Q: What surface of the target does this binder cover? The target is an SseB family protein from Lachnospiraceae, possibly a single domain of it, and the binder is a 64-residue minibinder.

Target: MSVKINEEEKKEYIEYMLQNNTIEENLKNWKQNQNSEVLSKMLETIAAKSEECAGLILSVKSDSIPTGADNIALFSDFDGGVIHRVIDNEGKSYAMLFTSKEKFKECDDTSGIVMFIDEVFELIVDKEELDGMVMNIYKEDVVFNKFVMRVVIWLIRQASDKGKCTEVAEN

Starting binder: RTLIGRVLNPKNQNDRFDLLKELVERMKKLSKKEQGDIASEVLSKVDPDYEQSYAFMFKFGLSQ

Predicted structure:
């Protein structure tokens, strides 16, 4: 059973999904002190937000979704296209994820789609052309290789008996 | 022994997580001393970029 929502309701739902302050604080903590306890807290926080049905903005190239932070859409409105990626100094390719519209604001030449954390992590690890993702590249700039992303997926699955998150009204 | 070598130097990087997860599962059948010896060997030899995340998997996985 699905429910259609109007554009204002979609914007409100997207804002609800992007309540990621605790993730952002842990990204800052990791950049300040890269030790195992901070790593553990960061990974566990991301998994906990996934259980709360939080999402992240994925930068994409799309013909159907306008570019810019004012046009962020739900994944269900993404009708195909490619994951936008950045290449580091070693030739590694990363998808770009963002915790909020503010963090995405500088990514004005691509479109943003919001996906649940678990779904976007699984999408990225399945892409052979990607080596991982970078979260908030214009601020905290924290790189997650696929191994670390698989660890987070594993943590989420250990807690998954709490049920699946569902996008509003779309298949 | 062969599994430890693959965990340290996977032919395909996409296999790294599954290999380490398998190693952790096999380690659950061993004594705490043996678990510590294997974890120390792996952590001392693994690519430094993975050391902290491997340590996390040993800690979390063996506590399950």
């Amino acid at each position: 059973m699905s429910v259609k929502i109007n554009e204002e309701e979609k914007k409100e739902y997207i804002e609800y999904m992007l309540q990621n302050n605790t993730i952002e604080e842990n990204l800052k903590n990791w950049k300040q002190n890269q030790n195992s306890e901070v790593l553990s807290k960061m990974l566990e926080t991301i998994a906990a937000k996934s259980e709360e049905c939080a999402g992240l903005i994925l930068s994409v190239k799309s013909d159907s979704i306008p570019t810019g932070a004012d046009n962020i859409a739900l994944f269900s409105d993404f009708d195909g296209g490619v994951i936008h990626r950045v290449i580091d100094n070693e030739g590694k390719s990363y998808a770009m994820l963002f915790t909020s519209k503010e963090k995405f604001k500088e990514c004005d030449d691509t479109s943003g789609i919001v996906m649940f954390i678990d779904e976007v992590f699984e999408l990225i690890v399945d892409k052979e052309e990607l080596d991982g993702m970078v979260m908030n590249i214009y601020k905290e700039d924290v790189v997650f290789n696929k191994f670390v992303m698989r660890v987070v997926i594993w943590l989420i699955r250990q807690a998954s008996d709490k049920g699946k998150c569902t996008e509003v009204a779309e298949n | 022994r062969t599994l430890i070598g693959r965990v340290l130097n996977p032919k395909n990087q996409n296999d790294r997580f599954d290999l380490l997860k398998e190693l952790v599962e096999r380690m659950k059948k061993l004594s705490k001393k043996e678990q510590g010896d294997i974890a120390s060997e792996v952590l001392s030899k693994v690519d430094p970029d993975y050391e902290q995340s491997y340590a996390f998997m040993f800690k979390f996985g063996l506590s399950q």

A: It covers a mostly helical surface formed by two stretches of the target. One includes W30, N35, S40 and L43, and the other F147, R150, V151, W154, L155 and Q158. The binder meets them with its second and fourth helices. All structures and binding outcomes here are computed, not measured.

Q: The first design makes Q52L and F60Y in the fourth helix. Q52 touches target W30 and N35 and hydrogen-bonds to the Q34 backbone, while F60 lies against target W154, L155 and Q158. What's the likely effect?

A: Likely a gain in binding, so this becomes the current lead. L52 gives up the hydrogen bond, keeps target W30 and N35, and adds S36. Y60 keeps the same neighbours. Leucine may offer the tryptophan ring a better nonpolar partner, but either change could be responsible.

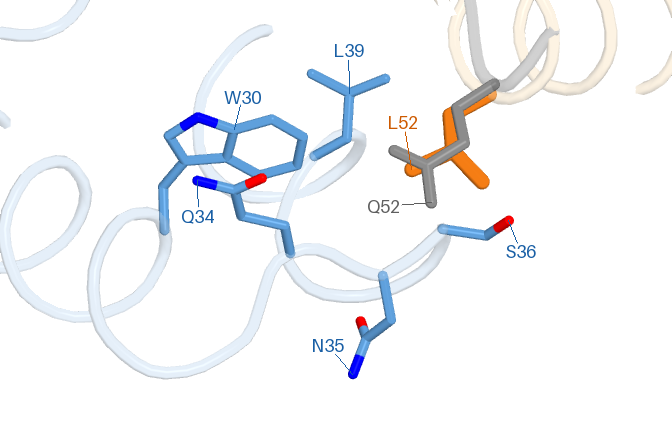
Q52L is shown with the old side chain in gray, the new one in orange, and target W30, Q34, N35, S36 and L39 in blue. Each close-up shows one of several predicted models, with close polar atoms joined by dashes; the text goes by what most predictions agree on, which may be fewer bonds.

Q: Does L52A, which shortens the leucine touching target W30, N35 and S36, make the binder stick better?

A: No, it makes predicted binding worse, and L52 stays. Alanine touches target S36 and L39 but loses W30 and N35, which suggests that the leucine's reach matters.

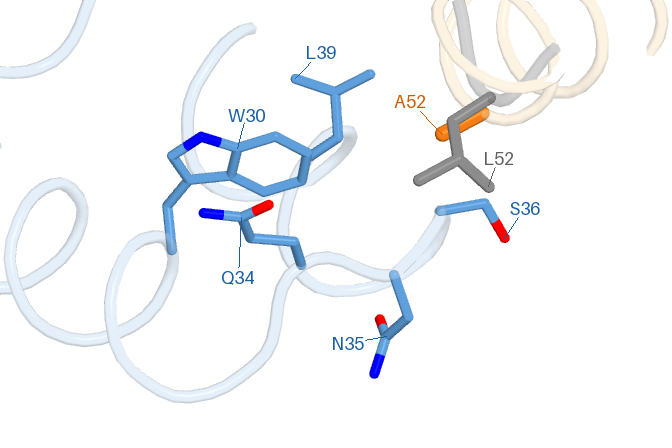
L52A is shown with target W30, N35, S36 and L39.

Q: Binder S53 and Y54 both meet target F147 from the fourth helix. Does binding survive S53I with Y54L intact?

A: No, it is predicted to weaken, so neither is kept. Both new residues touch F147, and I53 adds target V148 and V151, but binder L20 loses its contact with F147. Crowding by the branched isoleucine or loss of the tyrosine ring could be the cause.

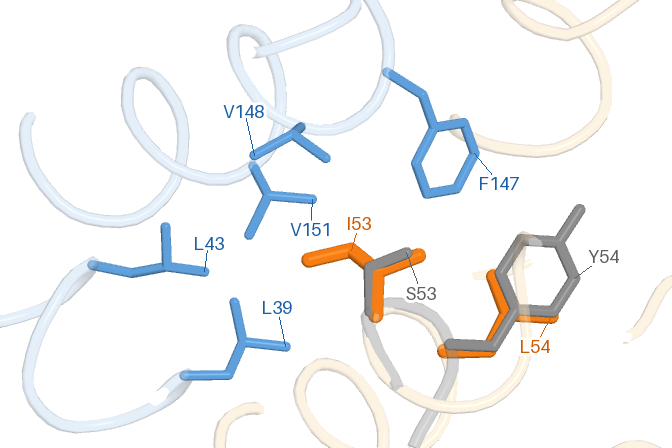
S53I and Y54L are shown with target F147, V148 and V151.

Q: In the current lead, second-helix D18 has no steady partner, and L52 touches target W30, N35 and S36. Evaluate D18F with L52M: better binder, worse binder, or equivalent?

A: A worse binder, by prediction, and the lead stands. F18 reaches target R150, and M52 adds target Q34. Binder Q13 also meets target K146 and F147, and binder N14 hydrogen-bonds to R150. The extra contacts don't explain the loss; an exposed phenylalanine or a more flexible methionine might.

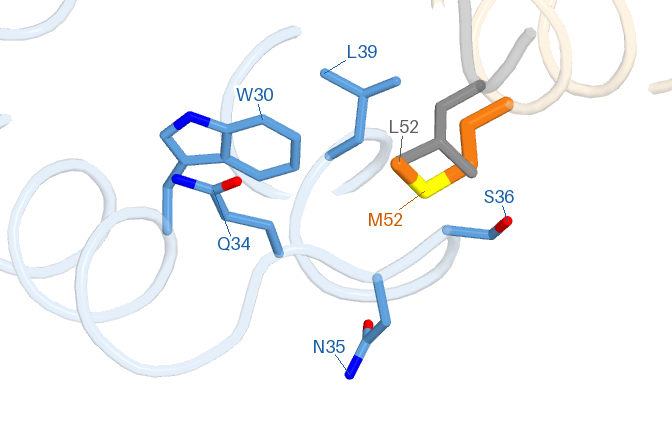
L52M is shown with target W30, Q34, N35 and S36.

Q: Is L52F with S53Q likely to make the binder stickier? These replace the leucine beside target W30 and the serine beside target F147.

A: No, likely far less sticky, and both are dropped. The binder has no reliable predicted placement, so there are no new contacts to read. Enlarging two adjacent side chains may keep the helix from seating.

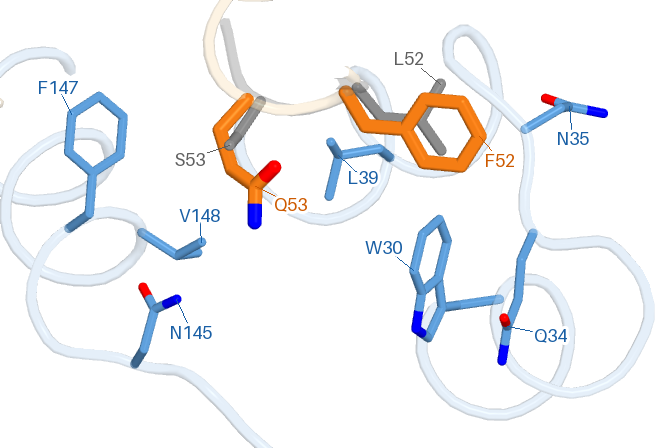
L52F and S53Q are shown with target W30, N35, F147 and V148.

Q: K21, in the binder's second helix, rests against target W154. What's the likely effect of K21E?

A: Likely a large loss in binding, so K21 stays. Glutamate only grazes W154. Lysine's long hydrocarbon stem and positive charge can both suit an aromatic ring, and in this design the shorter, negative side chain seems a poor substitute.

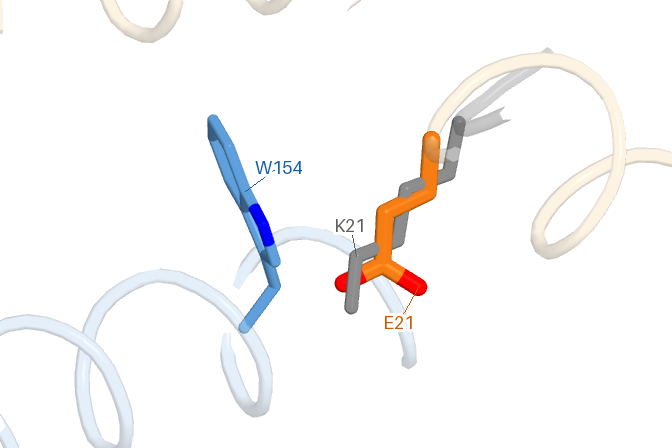
K21E is shown with target W154.

Q: Binder D18 has no lasting contact, and fourth-helix Y50 leans on target F147. Does D18E with Y50V make the binder stick better?

A: No, modelled binding gets worse, and the lead is unchanged. Neither new residue holds a target contact, although binder Q13 and N14 again reach the target. Losing the tyrosine ring beside F147 is a plausible cause, but that change isn't isolated.

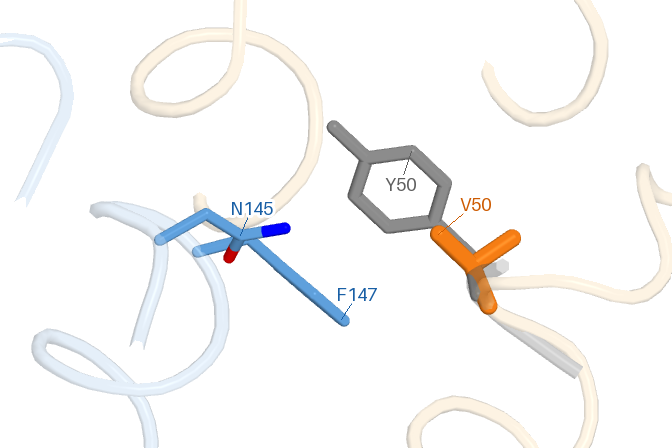
Y50V is shown with target N145 and F147.

Q: Binder Y60 touches target W154, L155 and Q158, while Q64, at the chain's end, has no steady partner. Does binding survive Y60F with Q64A intact?

A: No, it is expected to weaken, so Y60 and Q64 remain. F60 has the same neighbours and A64 gains none, so the contacts don't explain it. Position 60 may prefer a polar tip, though Q64A could contribute.

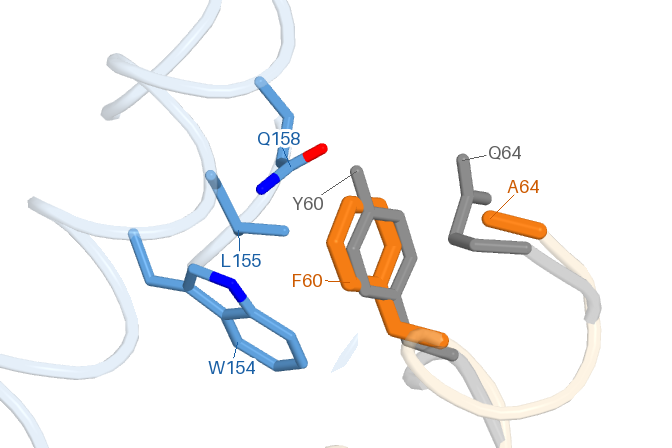
Y60F and Q64A are shown with target W154, L155 and Q158.

Q: Binder G61, in the fourth helix, only brushes target W154. Is the G61F design better, worse, or equivalent?

A: A far worse binder in the prediction, and glycine stays. No dependable bound arrangement emerges. There is probably too little room for a ring so close to W154.

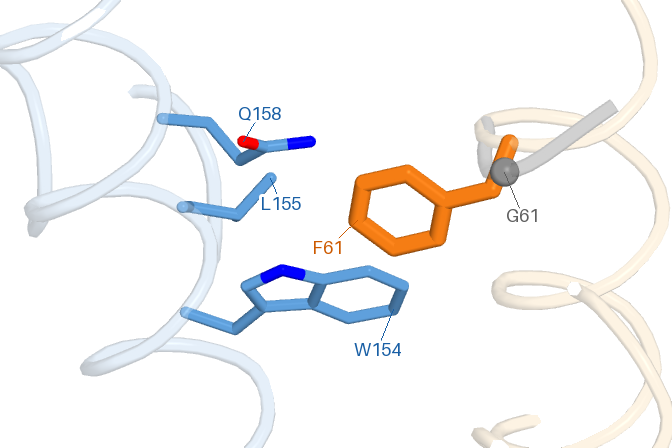
G61F is shown with target W154, L155 and Q158.

Q: Second-helix F17 nestles among target F147, R150, V151 and W154, and neighbouring D18 has no firm contact. Is F17M with D18Y likely to make the binder stickier?

A: No, likely much less sticky, and neither is carried forward. The binder's position becomes uncertain. Methionine may not fill the space as a flat ring does, though the bulky tyrosine could also interfere.

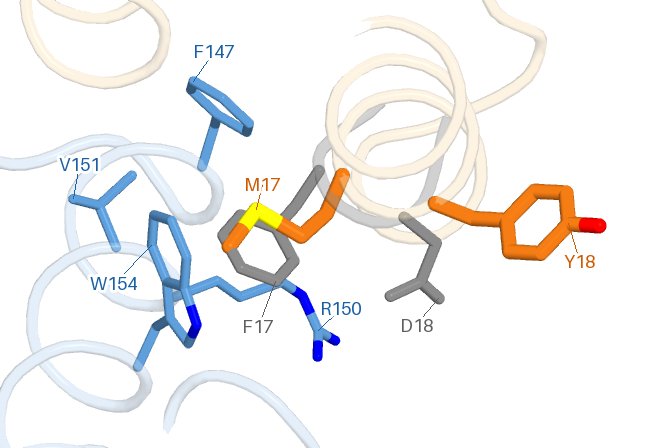
F17M and D18Y are shown with target F147, R150, V151 and W154.

Q: R1 sits in the binder's opening loop without a steady target contact. What's the likely effect of R1M?

A: Likely a gain in binding, and M1 joins L52 and Y60 in the current lead. M1 has no steady contact either. Binder Q13 now touches target K146 and F147, and binder N14 hydrogen-bonds to target R150, but those contacts also appear in losing designs, so the reason is unclear.

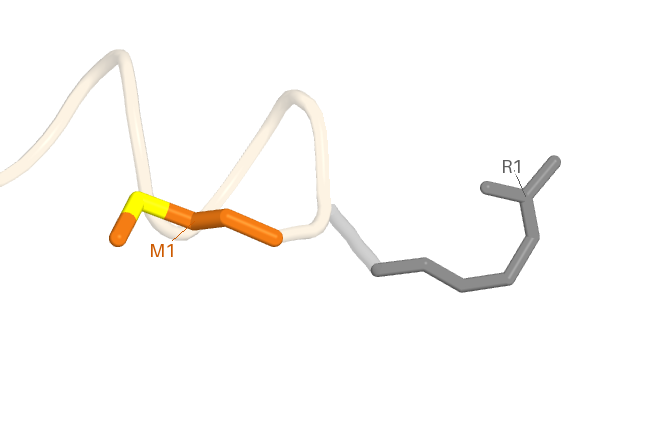
R1M is shown with the old binder laid onto the new pose and no target residue close enough to draw.

Q: Binder F17 and fourth-helix M57 share target F147, V151 and W154, and F17 also meets R150. Does F17Y with M57F make the binder stick better?

A: No, it makes predicted binding far worse, and the lead stands. The complex can't be modelled with confidence. Both changes add bulk against the same patch, which may already be full.

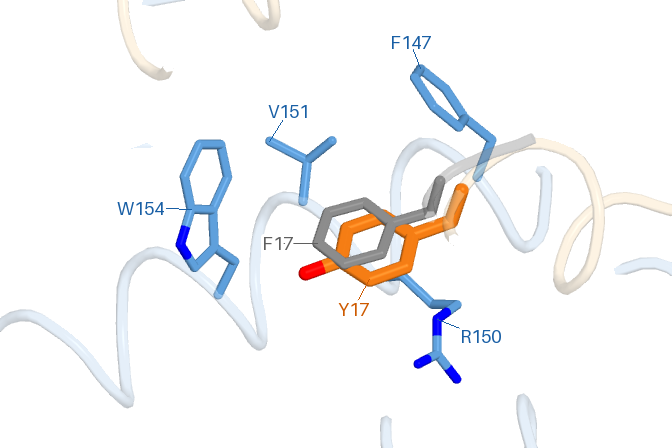
F17Y is shown with target F147, R150, V151 and W154.

Q: Binder S53 touches target F147, and F56, a helical turn along, spans target S40, L43, E44, V151 and L155. Does binding survive S53Y with F56L intact?

A: No, it is predicted to weaken sharply, and both are dropped. Y53 meets target L39, F147 and V148, while L56 touches only L39, S40 and L43. New hydrogen bonds join binder Y50 to target N145 and binder Y60 to target E44. They apparently can't offset losing the ring that bridges both target stretches, or the added bulk at position 53.

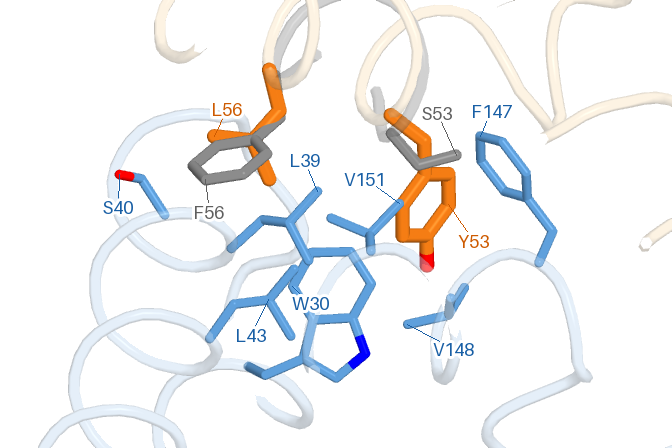
F56L and S53Y are shown with target L39, S40, L43, F147 and V151.

Q: Second-helix Q13 lies against target K146 and F147, and fourth-helix D49 has no stable contact. Evaluate Q13D with D49E: better, worse, or equivalent?

A: A far better binder, as computed, and both changes enter the current lead. D13 keeps the same partners, E49 just skims target N145, and binder N14 gains a hydrogen bond to the target's V125 backbone. A negative charge near K146 may help, but no salt bridge appears there, and neither change can take sole credit.

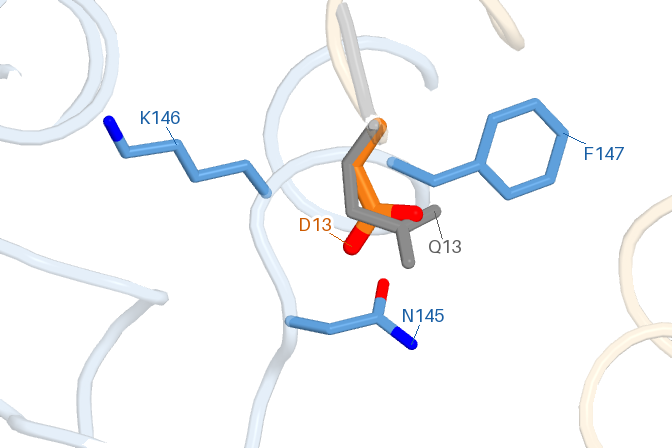
Q13D is shown with target N145, K146 and F147.

Q: Is Y60K, replacing the ring against target W154, L155 and Q158, likely to make the binder stickier?

A: No, likely about unchanged, so Y60 stays. K60 keeps W154 and L155, loses Q158 and forms a salt bridge with target E44, while binder D13 adds target N145. The charge pair may make up for the lost ring.

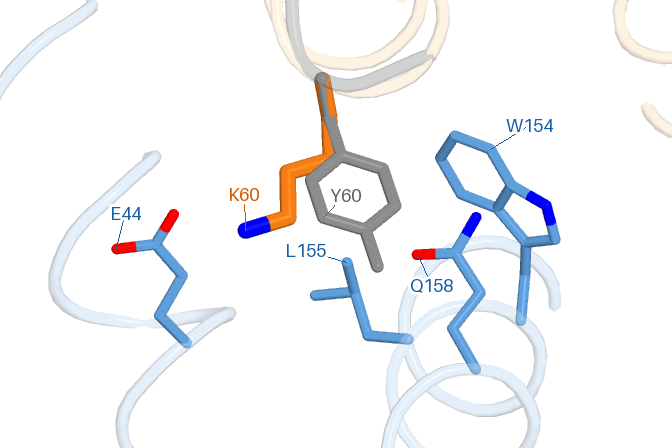
Y60K is shown with target E44, W154, L155 and Q158.

Q: Binder K21 and Y60 both touch target W154. What's the likely effect of K21E and Y60K together?

A: Likely no real change, and the lead stands. E21 again hardly reaches W154, and K60 again pairs with target E44. The large predicted penalty of K21E therefore seems to depend on context. Either K60 or the changes adopted since could cushion it, and the contacts don't say which.

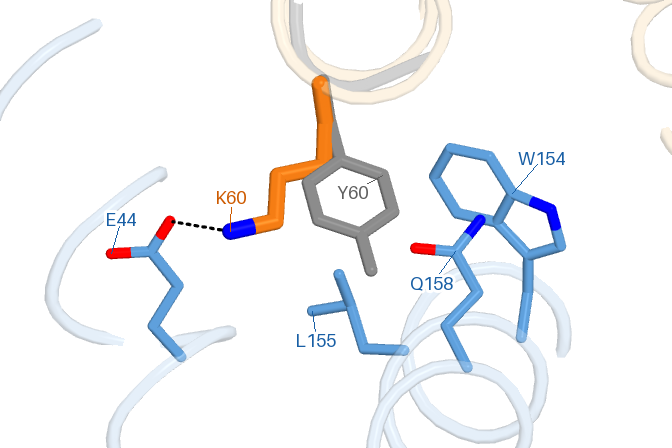
Y60K, from the paired design, is shown with target E44, W154, L155 and Q158.

Q: Binder D13 touches target K146 and F147, and binder S53 also meets F147. Does D13N with S53A make the binder stick better?

A: No, predicted binding stays roughly where it is, and neither is adopted. Both positions keep their partners. Unless the effects cancel, position 13 doesn't need a charge, nor position 53 a hydroxyl. Short side chains may be what matters.

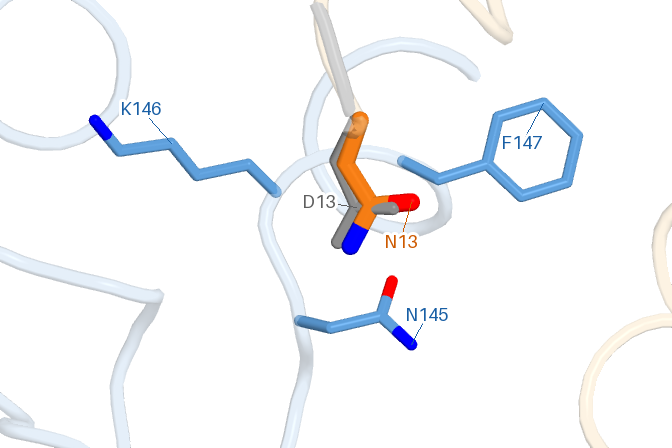
D13N is shown with target N145, K146 and F147.

Q: Binder F17 sits among target F147, R150, V151 and W154, and in this lead binder D18 forms a salt bridge with R150. Does binding survive F17H with D18N intact?

A: No, it is expected to weaken greatly, so both are rejected. H17 keeps those neighbours and hydrogen-bonds to the R150 backbone, but N18 loses the salt bridge. Binder N14 leans on R150 and loses its bond to target V125, while binder E49 pairs with target K92. A polar ring in a nonpolar site, the lost charge, or both may be responsible.

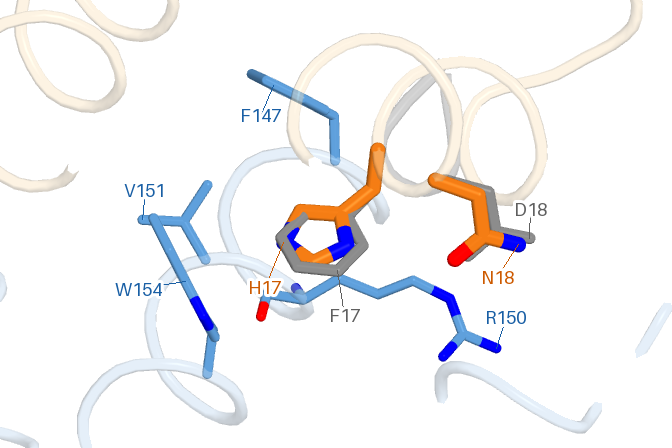
F17H and D18N are shown with target F147, R150, V151 and W154.

Q: Which design is best overall?

A: The one carrying R1M, Q13D, D49E, Q52L and F60Y. It is predicted to bind far better than the start, with a confidently modelled interface.

Final binder: MTLIGRVLNPKNDNDRFDLLKELVERMKKLSKKEQGDIASEVLSKVDPEYELSYAFMFKYGLSQ

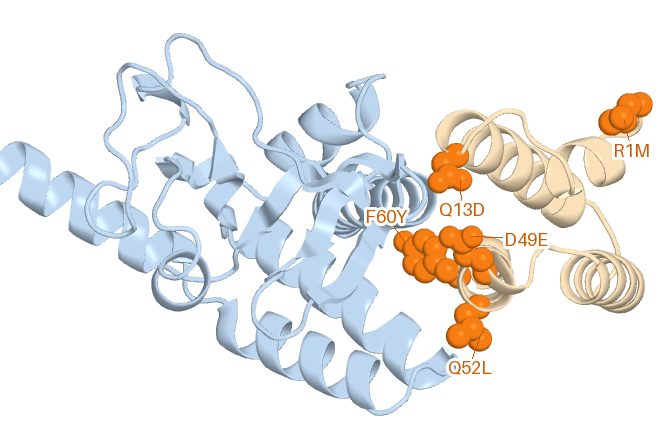
The whole final complex is shown with the target in pale blue, the binder in pale orange, and side chains that differ from the start as orange spheres.

Q: What does this target want from a binder?

A: The predictions favor a closely fitted nonpolar core, with binder F17, F56 and M57 covering target F147, V151, W154 and L155, and F56 reaching across to L43. Binder R16, L20, Y50 and Y54 further surround F147. Beside that core they favor leucine at 52 against target W30, a small residue at 53 and glycine at 61.

At the rim they favor a short polar residue at binder position 13, with N14 hydrogen-bonding to the target and D18 paired with target R150. Position 60 takes tyrosine or lysine, and lysine is the safer choice at 21. M1 is favored without a clear structural reason, and E49's own contribution is unknown.

They disfavor added bulk at 53 or 61, trimming 52 to alanine, and replacing the rings at 17, 50, 54 or 56, though most of those warnings rest on paired changes. Extra contacts at the rim don't appear to make up for a disturbed core.